# A nanobody meets a death-on-curing toxin

The target is a death-on-curing family toxin from a type II toxin-antitoxin system of *Methanoregula* sp., possibly just one domain of it.

Target sequence: MSDLSVERVVVIHNDIIEEYGGERGVRDLATIENLIYYRLDCKGTIFYKASIVLHSICTEHPFIDGNKRTAFVVADNLLKDGGYCIQTSNDEVVKFMLEVAQYTHTIASVEKWIKENAFLQTA

The binder is a nanobody, starting from this sequence: QVQLVESGGGLVQPGRSLRLSCAASGYILIFYRMAWYRQAPGKQRELVASITGNGNTKYADSVKGRFTISRDNGKNTVYLQMNSLKPEDTAVYYCNVGYFGYWGQGTQVTVSS

Predicted starting complex, target first:
Amino acid sequence: MSDLSVERVVVIHNDIIEEYGGERGVRDLATIENLIYYRLDCKGTIFYKASIVLHSICTEHPFIDGNKRTAFVVADNLLKDGGYCIQTSNDEVVKFMLEVAQYTHTIASVEKWIKENAFLQTA
Amino acid sequence: QVQLVESGGGLVQPGRSLRLSCAASGYILIFYRMAWYRQAPGKQRELVASITGNGNTKYADSVKGRFTISRDNGKNTVYLQMNSLKPEDTAVYYCNVGYFGYWGQGTQVTVSS
């Protein structure tokens, strides 16, 4: 969980752009640094931390392109590190991410959605 | 449950075909690149094919034209159609999800007379 770093987020972005296209680059490094060093340095569940990551990257656009996909992948990494996986349809996730990108969700509503769709990984 | 499960391997004669499957639980495949790797005895694991969430594919030169990677996002499954199999294709084949280094258990493919 605490292994998320600025470098890991940027690597994920670079890989996403390499594979899916778009313009590579960090538009606002300070947003990523603030997310990693300050906003995630808090007491809270993995669901709360994943909601901060997803909402921040998706709505604050720290990258030139690929913010929606990067937001999801980084948040999903945190959930999996915490022992959870998302169990819902691809269509539902795409719909949700579009809603977040259109500023229709708060961190609280993102957290609620995550709790409703993330389940403990079974052995 | 976060798992990658390969299936479809076996023993086949040269020139025959096999179709490998990788079922990916716990992933939203549209957001992830999937890949097939293989490892022959005494060799390092090598990339065979990859497919992005939106369907862009890449192939190793040694399999280009003979192997086809595809995905079914509705079933959270990735396939490797292996045609015109050769003895040098003998290996354990592994499914991989990009960004995490997660690997399946592998499925053995043996091409022998």
């Amino acid at each position: 969980m605490s292994d998320l770093s600025v470098e890991r987020v940027v690597v994920i972005h670079n890989d996403i752009i390499e594979e899916y296209g778009g313009e590579r680059g960090v538009r606002d490094l300070a947003t990523i640094e603030n997310l990693i060093y300050y906003r995630l340095d808090c007491k809270g569940t993995i669901f709360y931390k994943a909601s901060i990551v997803l909402h921040s990257i998706c709505t604050e656009h720290p990258f030139i392109d690929g913010n929606k996909r990067t937001a999801f992948v980084v948040a999903d990494n945190l959930l999996k590190d915490g022992g959870y996986c998302i169990q819902t349809s691809n269509d539902e996730v795409v719909k949700f991410m579009l809603e977040v990108a259109q500023y229709t969700h708060t961190i609280a509503s993102v957290e609620k959605w995550i709790k409703e769709n993330a389940f403990l990984q079974t052995a | 449950q976060v798992q990658l499960v390969e299936s479809g391997g076996g023993l086949v004669q040269p020139g025959r075909s096999l179709r490998l499957s990788c079922a990916a639980s716990g992933y939203i495949l549209i957001f992830y690149r999937m890949a097939w790797y293989r490892q022959a005895p005494g060799k390092q694991r090598e990339l065979v094919a990859s497919i992005t969430g939106n369907g862009n594919t890449k192939y190793a030169d040694s399999v280009k034209g003979r192997f086809t990677i595809s995905r079914d996002n509705g079933k959270n499954t990735v396939y490797l159609q292996m045609n015109s199999l050769k003895p040098e294709d003998t290996a354990v084949y592994y499914c991989n999800v990009g960004y995490f280094g997660y690997w399946g258990q592998g499925t053995q493919v043996t091409v022998s007379s």

The site on the toxin includes helical residues from D15 to Y20, R69 to K80 and N90 to V94, along with nearby strand and loop residues. Numbering runs sequentially along each chain, with no antibody scheme.

No experiment stands behind these structures or binding outcomes; all are computed predictions. Each trial mutates the parent sequence, meaning the best design so far, and its mutations carry forward only if it improves on that parent. Mutations come in pairs, so neither can take sole credit or blame.

## CDR1 and the toxin's helices

If the I28->N/G53->L variant were made, would it lose grip on the toxin? Yes, its predicted grip loosens. In the parent, I28 of CDR1 lies against the toxin's F72, I86, N90 and V93, while G53 of CDR2 makes a backbone hydrogen bond to the toxin's Y20. The variant cannot be placed reliably. Asparagine may be too polar for that largely greasy patch, or leucine too bulky for glycine's spot.

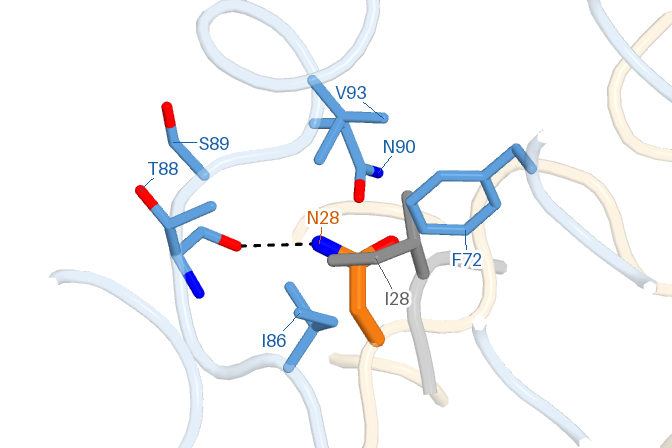
I28->N near the toxin's F72, I86, N90 and V93, with the old side chain gray, the new one orange and target residues blue. Here and below, any dashes link polar atoms that lie close in one sampled model; the text follows the consensus of the predictions, so the two can differ.

Which way does Y27->I/F31->H shift affinity? Sharply downward, by prediction. The parent's Y27 rests on the toxin's K80, and its F31 on the toxin's R69, F72 and V93. The variant's position is uncertain, but smaller, more polar histidine plausibly suits that surface less than phenylalanine.

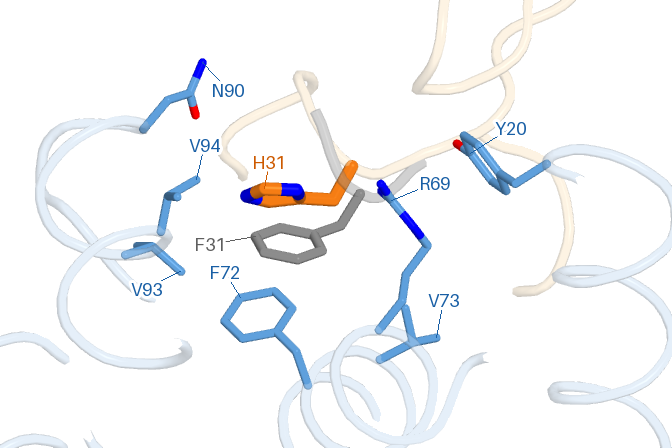
F31->H laid onto the parent's pose, near the toxin's R69, F72 and V93.

Is I28->P/Y99->F expected to enhance or reduce affinity? It is expected to enhance it, and this becomes the parent sequence. Proline keeps the toxin's F72 and V93 but gives up I86 and N90. In CDR3, F99 keeps the toxin's D15 and trades I16 and V73 for E19. The whole nanobody shifts: its Y27 gains hydrogen bonds to the toxin's D76 and K80, while its G26 and I30 lose backbone bonds. Proline may stiffen CDR1 in a useful shape.

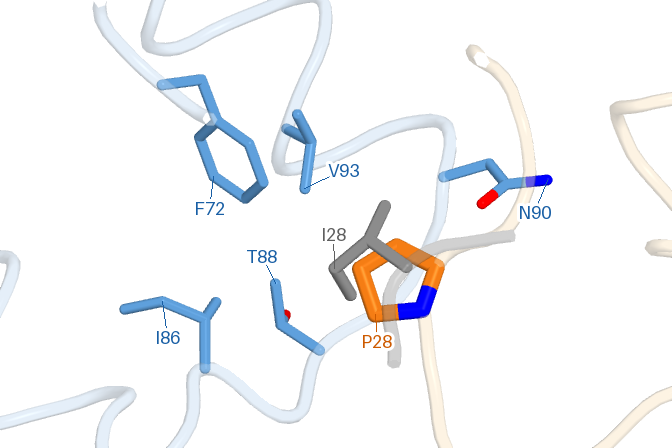
I28->P near the toxin's F72, I86 and V93.

Does G26->P/I30->V make the nanobody stickier? Yes, it is modelled as stickier, and both mutations stay. Where G26 only grazed the toxin's Q87, proline settles against it. V30 keeps isoleucine's contact with the toxin's N90, adds a backbone hydrogen bond to it and reaches V94. The nanobody's P28 also meets the toxin's N90, though its Y27 lets go of K80. A stiffer, trimmer loop may sit more snugly here.

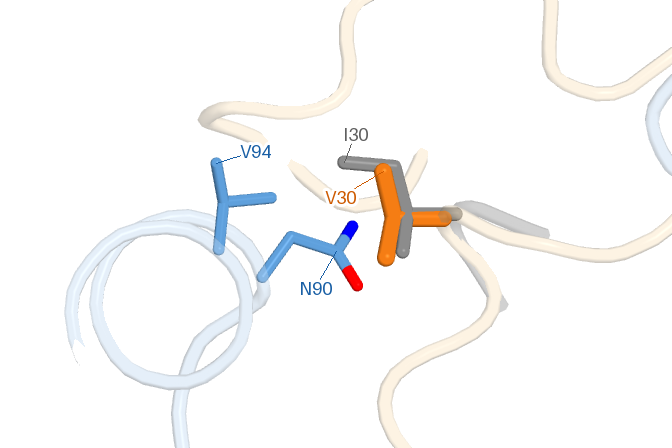
I30->V beside the toxin's N90 and V94.

Would L29->F/Y32->F cost the nanobody its grip? No, the predicted grip tightens greatly, giving a new parent sequence. Position 29 keeps its backbone bond to the toxin's N90, and position 32 still lies on the toxin's I16, E19 and V73. The nanobody's F99 gains contact with the toxin's V73. Such modest changes do not explain so large a gain, though shedding tyrosine's hydroxyl may suit the partly hydrophobic surface.

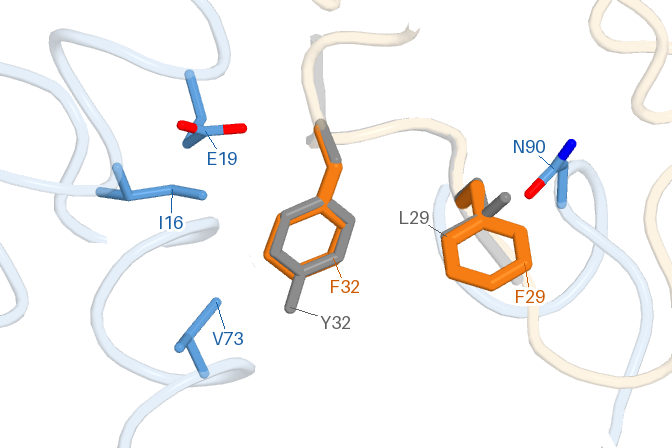
Y32->F and L29->F with the toxin's I16, E19, V73 and N90.

## Around the toxin's D76, N90 and E19

In which direction does Y27->D/N54->W move affinity? Steeply down, in the prediction. The parent's Y27 lies on the toxin's D76 and hydrogen bonds to it, while its N54, in CDR2, bonds to the backbone of the toxin's Y20. No dependable pose emerges. Aspartate would put like charges together, and tryptophan cannot reproduce asparagine's side-chain bonding.

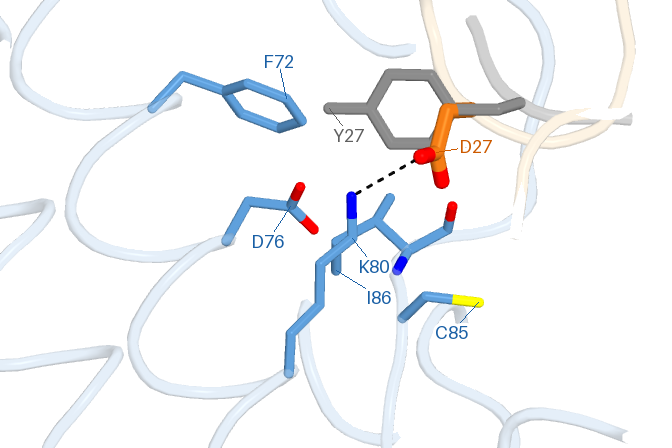
Y27->D near the toxin's D76 and K80.

Should we expect P28->S/V30->G to enhance or reduce affinity? Expect a large reduction. The parent's P28 and V30 together cover the toxin's N90, V93 and V94. The variant's placement is unresolved, but both mutations remove hydrophobic surface and probably make the loop floppier.

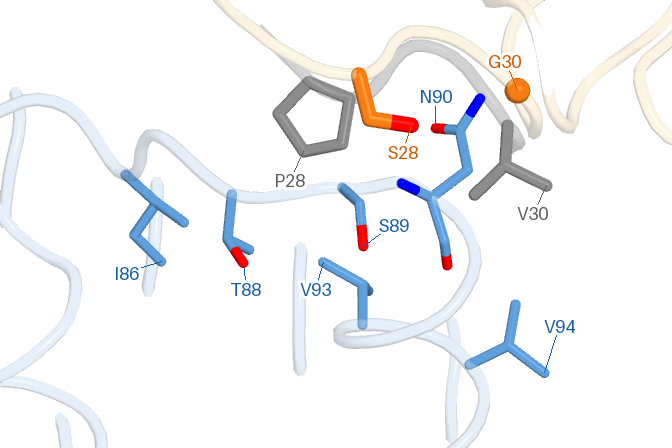
P28->S and V30->G laid onto the parent's pose, near the toxin's N90, V93 and V94.

Is the nanobody stickier with Y27->K/F99->Q? No, it is predicted to be much less sticky. K27 replaces tyrosine's hydrogen bond and packing with a salt bridge to the toxin's D76. Q99 keeps the toxin's E19 but loses D15 and V73. The new charge pair apparently cannot make up for two missing aromatic rings.

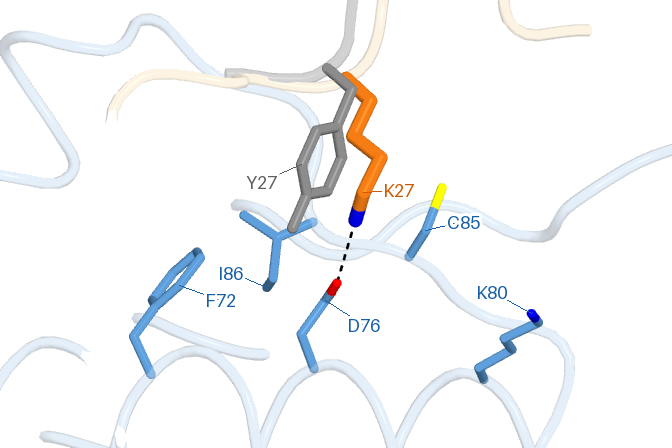
Y27->K near the toxin's D76 and K80.

Would the F32->S/G53->L variant lose grip? Yes, its modelled grip loosens badly. The parent's F32 covers the toxin's I16, E19 and V73, and its G53 bonds backbone to backbone with the toxin's E19. There is no trustworthy pose to inspect, but serine would leave that patch bare and leucine could crowd the backbones.

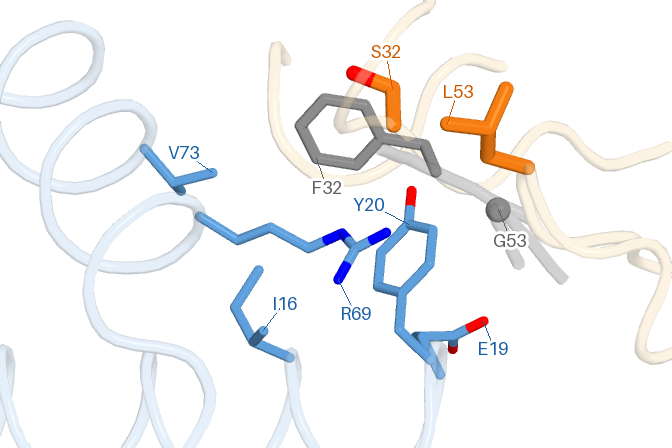
F32->S and G53->L near the toxin's I16, E19, Y20 and V73.

Where does P26->G/F32->Y send affinity? Far lower, as computed. Both mutations restore starting residues, removing the proline beside the toxin's Q87 and returning a hydroxyl near its I16 and V73. The variant cannot be positioned with confidence. The result supports the earlier changes at these positions without saying which matters more.

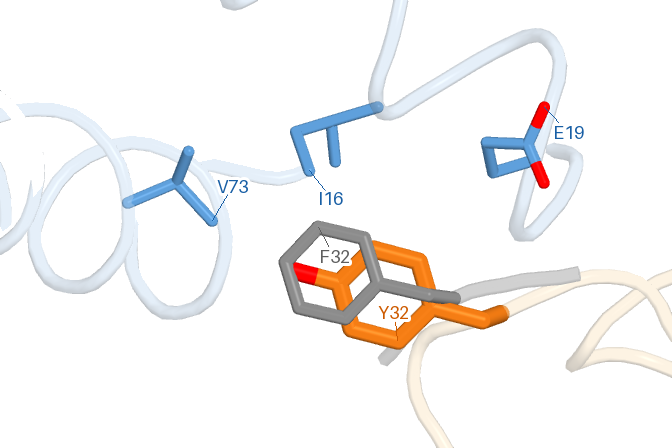
F32->Y near the toxin's I16, E19 and V73.

## The toxin's Y20 and its surroundings

Is F31->V/F32->W likely to enhance or reduce affinity? It is expected to reduce it strongly. The parent's F31 sits among the toxin's Y20, R69, F72 and V93, with F32 on the adjoining patch. The variant's binding mode is unclear. Both newcomers are hydrophobic, so shape may be the issue, with valine too short or tryptophan too broad.

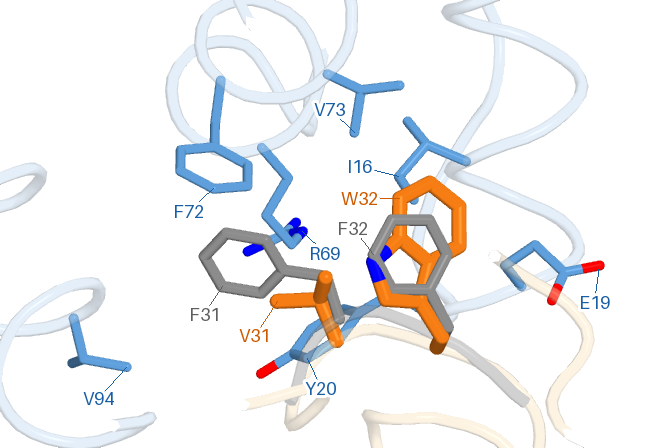
F31->V and F32->W laid onto the parent's pose, near the toxin's I16, Y20, F72 and V73.

Does F31->Y/N54->W give a stickier binder? No, a far less sticky one is predicted. In the parent, both residues touch the toxin's Y20, and the variant finds no convincing placement. A hydroxyl may be unwelcome beside the toxin's F72 and V93, although N54->W, shared with an earlier loss, could be enough alone.

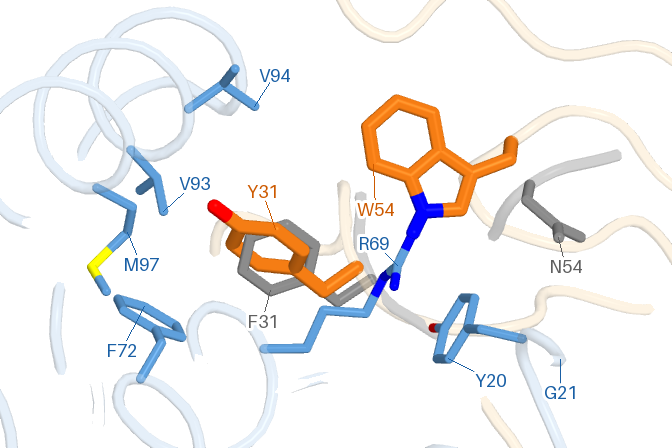
F31->Y and N54->W around the toxin's Y20, R69 and F72.

Would F29->Q/G53->T weaken the grip? Yes, the computed grip is much weaker, with an uncertain pose. The parent's F29 and G53 bond through their backbones to the toxin's N90 and E19, respectively. Side chains could still matter indirectly: phenylalanine may support the loop's shape, and branched threonine may obstruct a close approach.

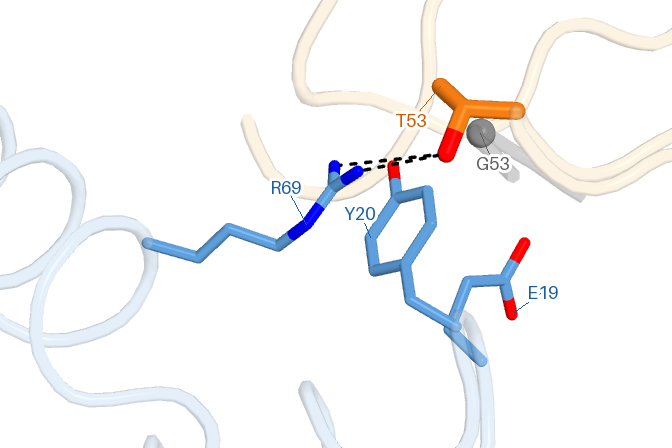
G53->T near the toxin's E19, Y20 and R69.

Which way does affinity go with P28->V/R33->E? It is predicted to fall steeply. The parent's P28 touches the toxin's N90 and V93, while its R33 hydrogen bonds to the toxin's E18 backbone and to E19. Without a reliable pose we can only infer, but valine lacks proline's rigidity, and glutamate would face an acidic stretch.

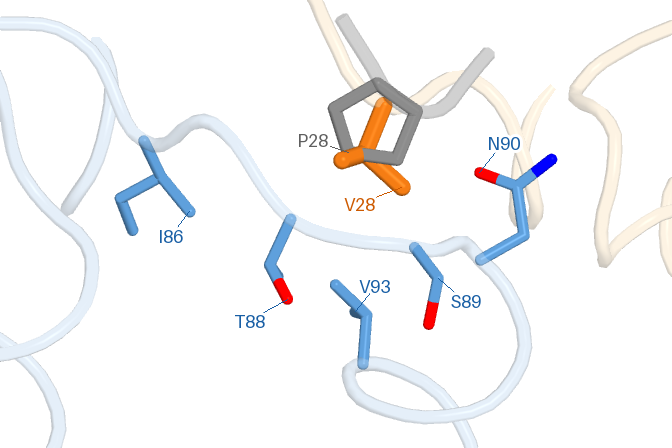
P28->V near the toxin's N90 and V93.

Is P28->S/F99->R expected to raise or lower affinity? It is expected to lower it greatly. S28 gains a hydrogen bond to the toxin's N90 but loses V93. R99 forms a salt bridge with the toxin's D15 but loses V73. The nanobody's F29 and V30 also lose their backbone bonds to the toxin's N90, and its Y27 no longer rests against D76. The new polar contacts seem a poor trade.

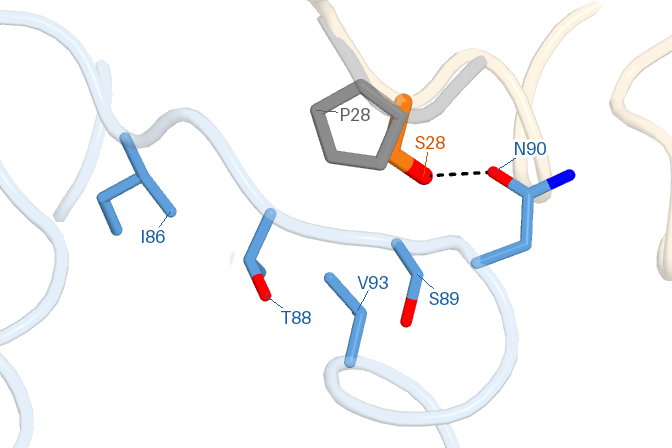
P28->S beside the toxin's N90 and V93.

## CDR2 and its CDR1 neighbors

Does T52->Y/N54->Y add stickiness? No, predicted stickiness drops sharply. The parent's T52 and N54 each use a small polar side chain to hydrogen bond to the backbone of the toxin's Y20. The variant has no clear pose; tyrosines are probably too long to make those bonds.

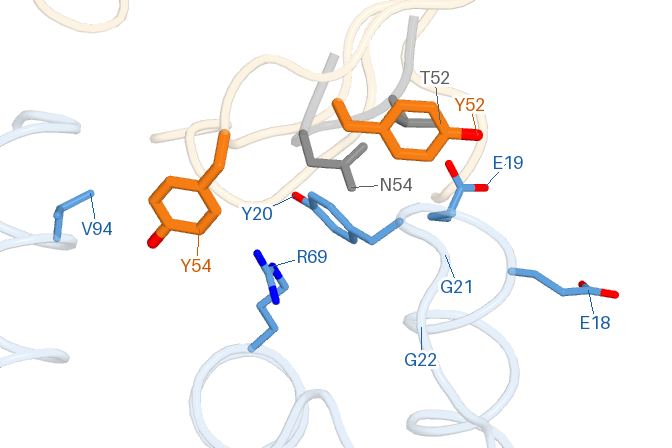
T52->Y and N54->Y near the toxin's E19, Y20 and G21.

If F29->Q/N54->W were made, would the grip slip? Yes, severely, in the model. The mutations alter residues that bond to the toxin's N90 and Y20, and the resulting placement is unreliable. Each has appeared in another losing pair, which casts suspicion on both but isolates neither.

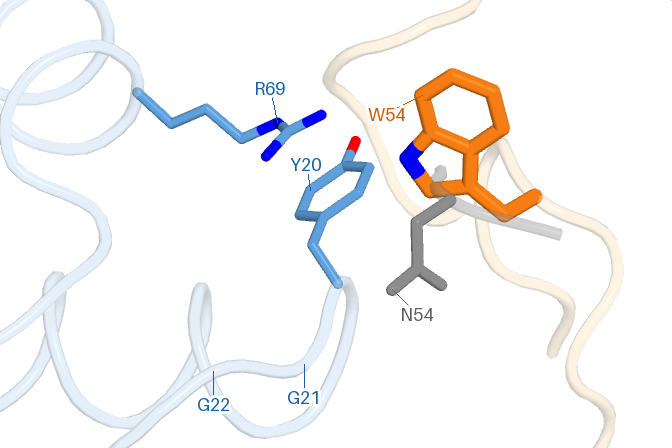
N54->W near the toxin's Y20, G21 and G22.

In which direction does Y27->M/T52->H push affinity? A long way down, by prediction. M27 leaves the toxin's D76 for K80 and C85. H52 leaves the toxin's Y20 to lie on E19 and bond to the E18 backbone, a bond that the nanobody's R33 loses. Both new residues find partners, but apparently less useful ones.

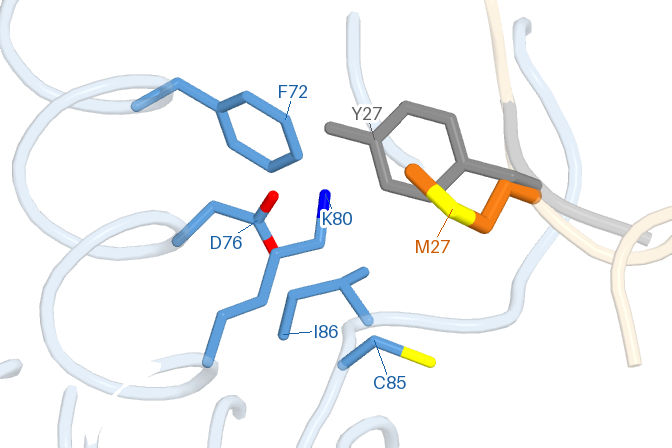
Y27->M near the toxin's D76, K80 and C85.

Is P28->T/R33->P expected to be enhancing or reducing? The prediction is strongly reducing, with no well-defined pose. Threonine gives up the rigid ring beside the toxin's N90 and V93. Proline at 33 lacks both arginine's side chain and a backbone NH, likely disrupting the bonds to the toxin's E18 and E19.

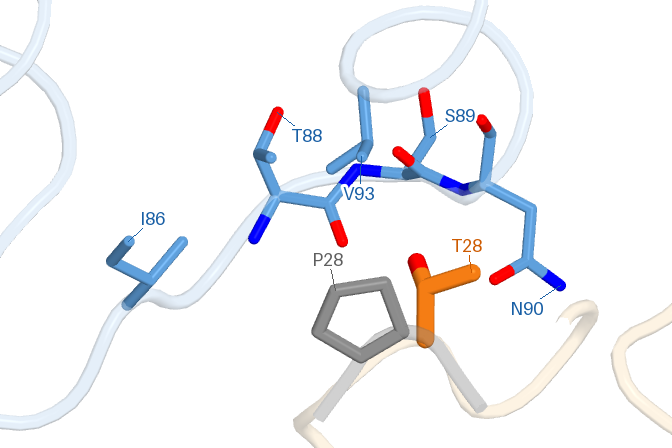
P28->T laid onto the parent's pose, near the toxin's N90 and V93.

## What this toxin wants from a binder

The best design comes from the fifth trial and carries G26->P/I28->P/L29->F/I30->V/Y32->F/Y99->F. Its modelled interface is confident, and it is predicted to bind far better than the start.

Final sequence: QVQLVESGGGLVQPGRSLRLSCAASPYPFVFFRMAWYRQAPGKQRELVASITGNGNTKYADSVKGRFTISRDNGKNTVYLQMNSLKPEDTAVYYCNVGFFGYWGQGTQVTVSS

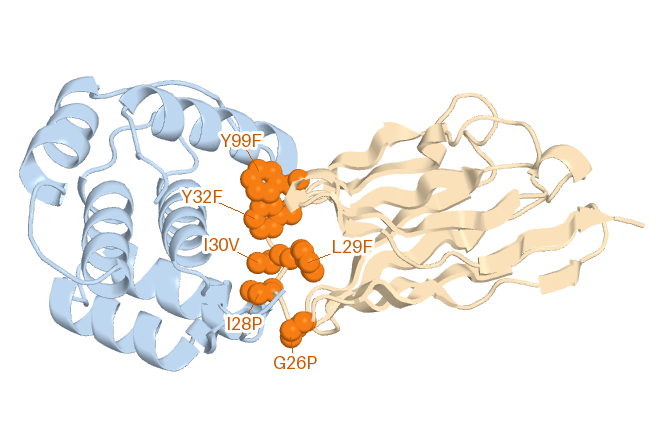
The final complex, with the toxin pale blue, the nanobody pale orange and side chains that differ from the start as orange spheres.

The predictions favor a stiff, largely hydrophobic CDR1. The nanobody's P26 meets the toxin's Q87, its P28 and V30 cover the toxin's N90, V93 and V94, and its F29 adds a backbone bond to N90. Phenylalanines at binder positions 31, 32 and 99 suit the surface around the toxin's I16, Y20, F72 and V73, while Y27 offers both a ring and a hydrogen bond to the toxin's D76.

Along the toxin's E18 to Y20, the models favor hydrogen bonds to the backbone, supplied by the nanobody's R33 and its compact T52, G53 and N54. With the caution that every mutation was tested in a pair, they argue against bulk in CDR2, acidic residues facing the toxin's acids, resizing the phenylalanines at 31 and 32, and trading aromatic contacts for salt bridges.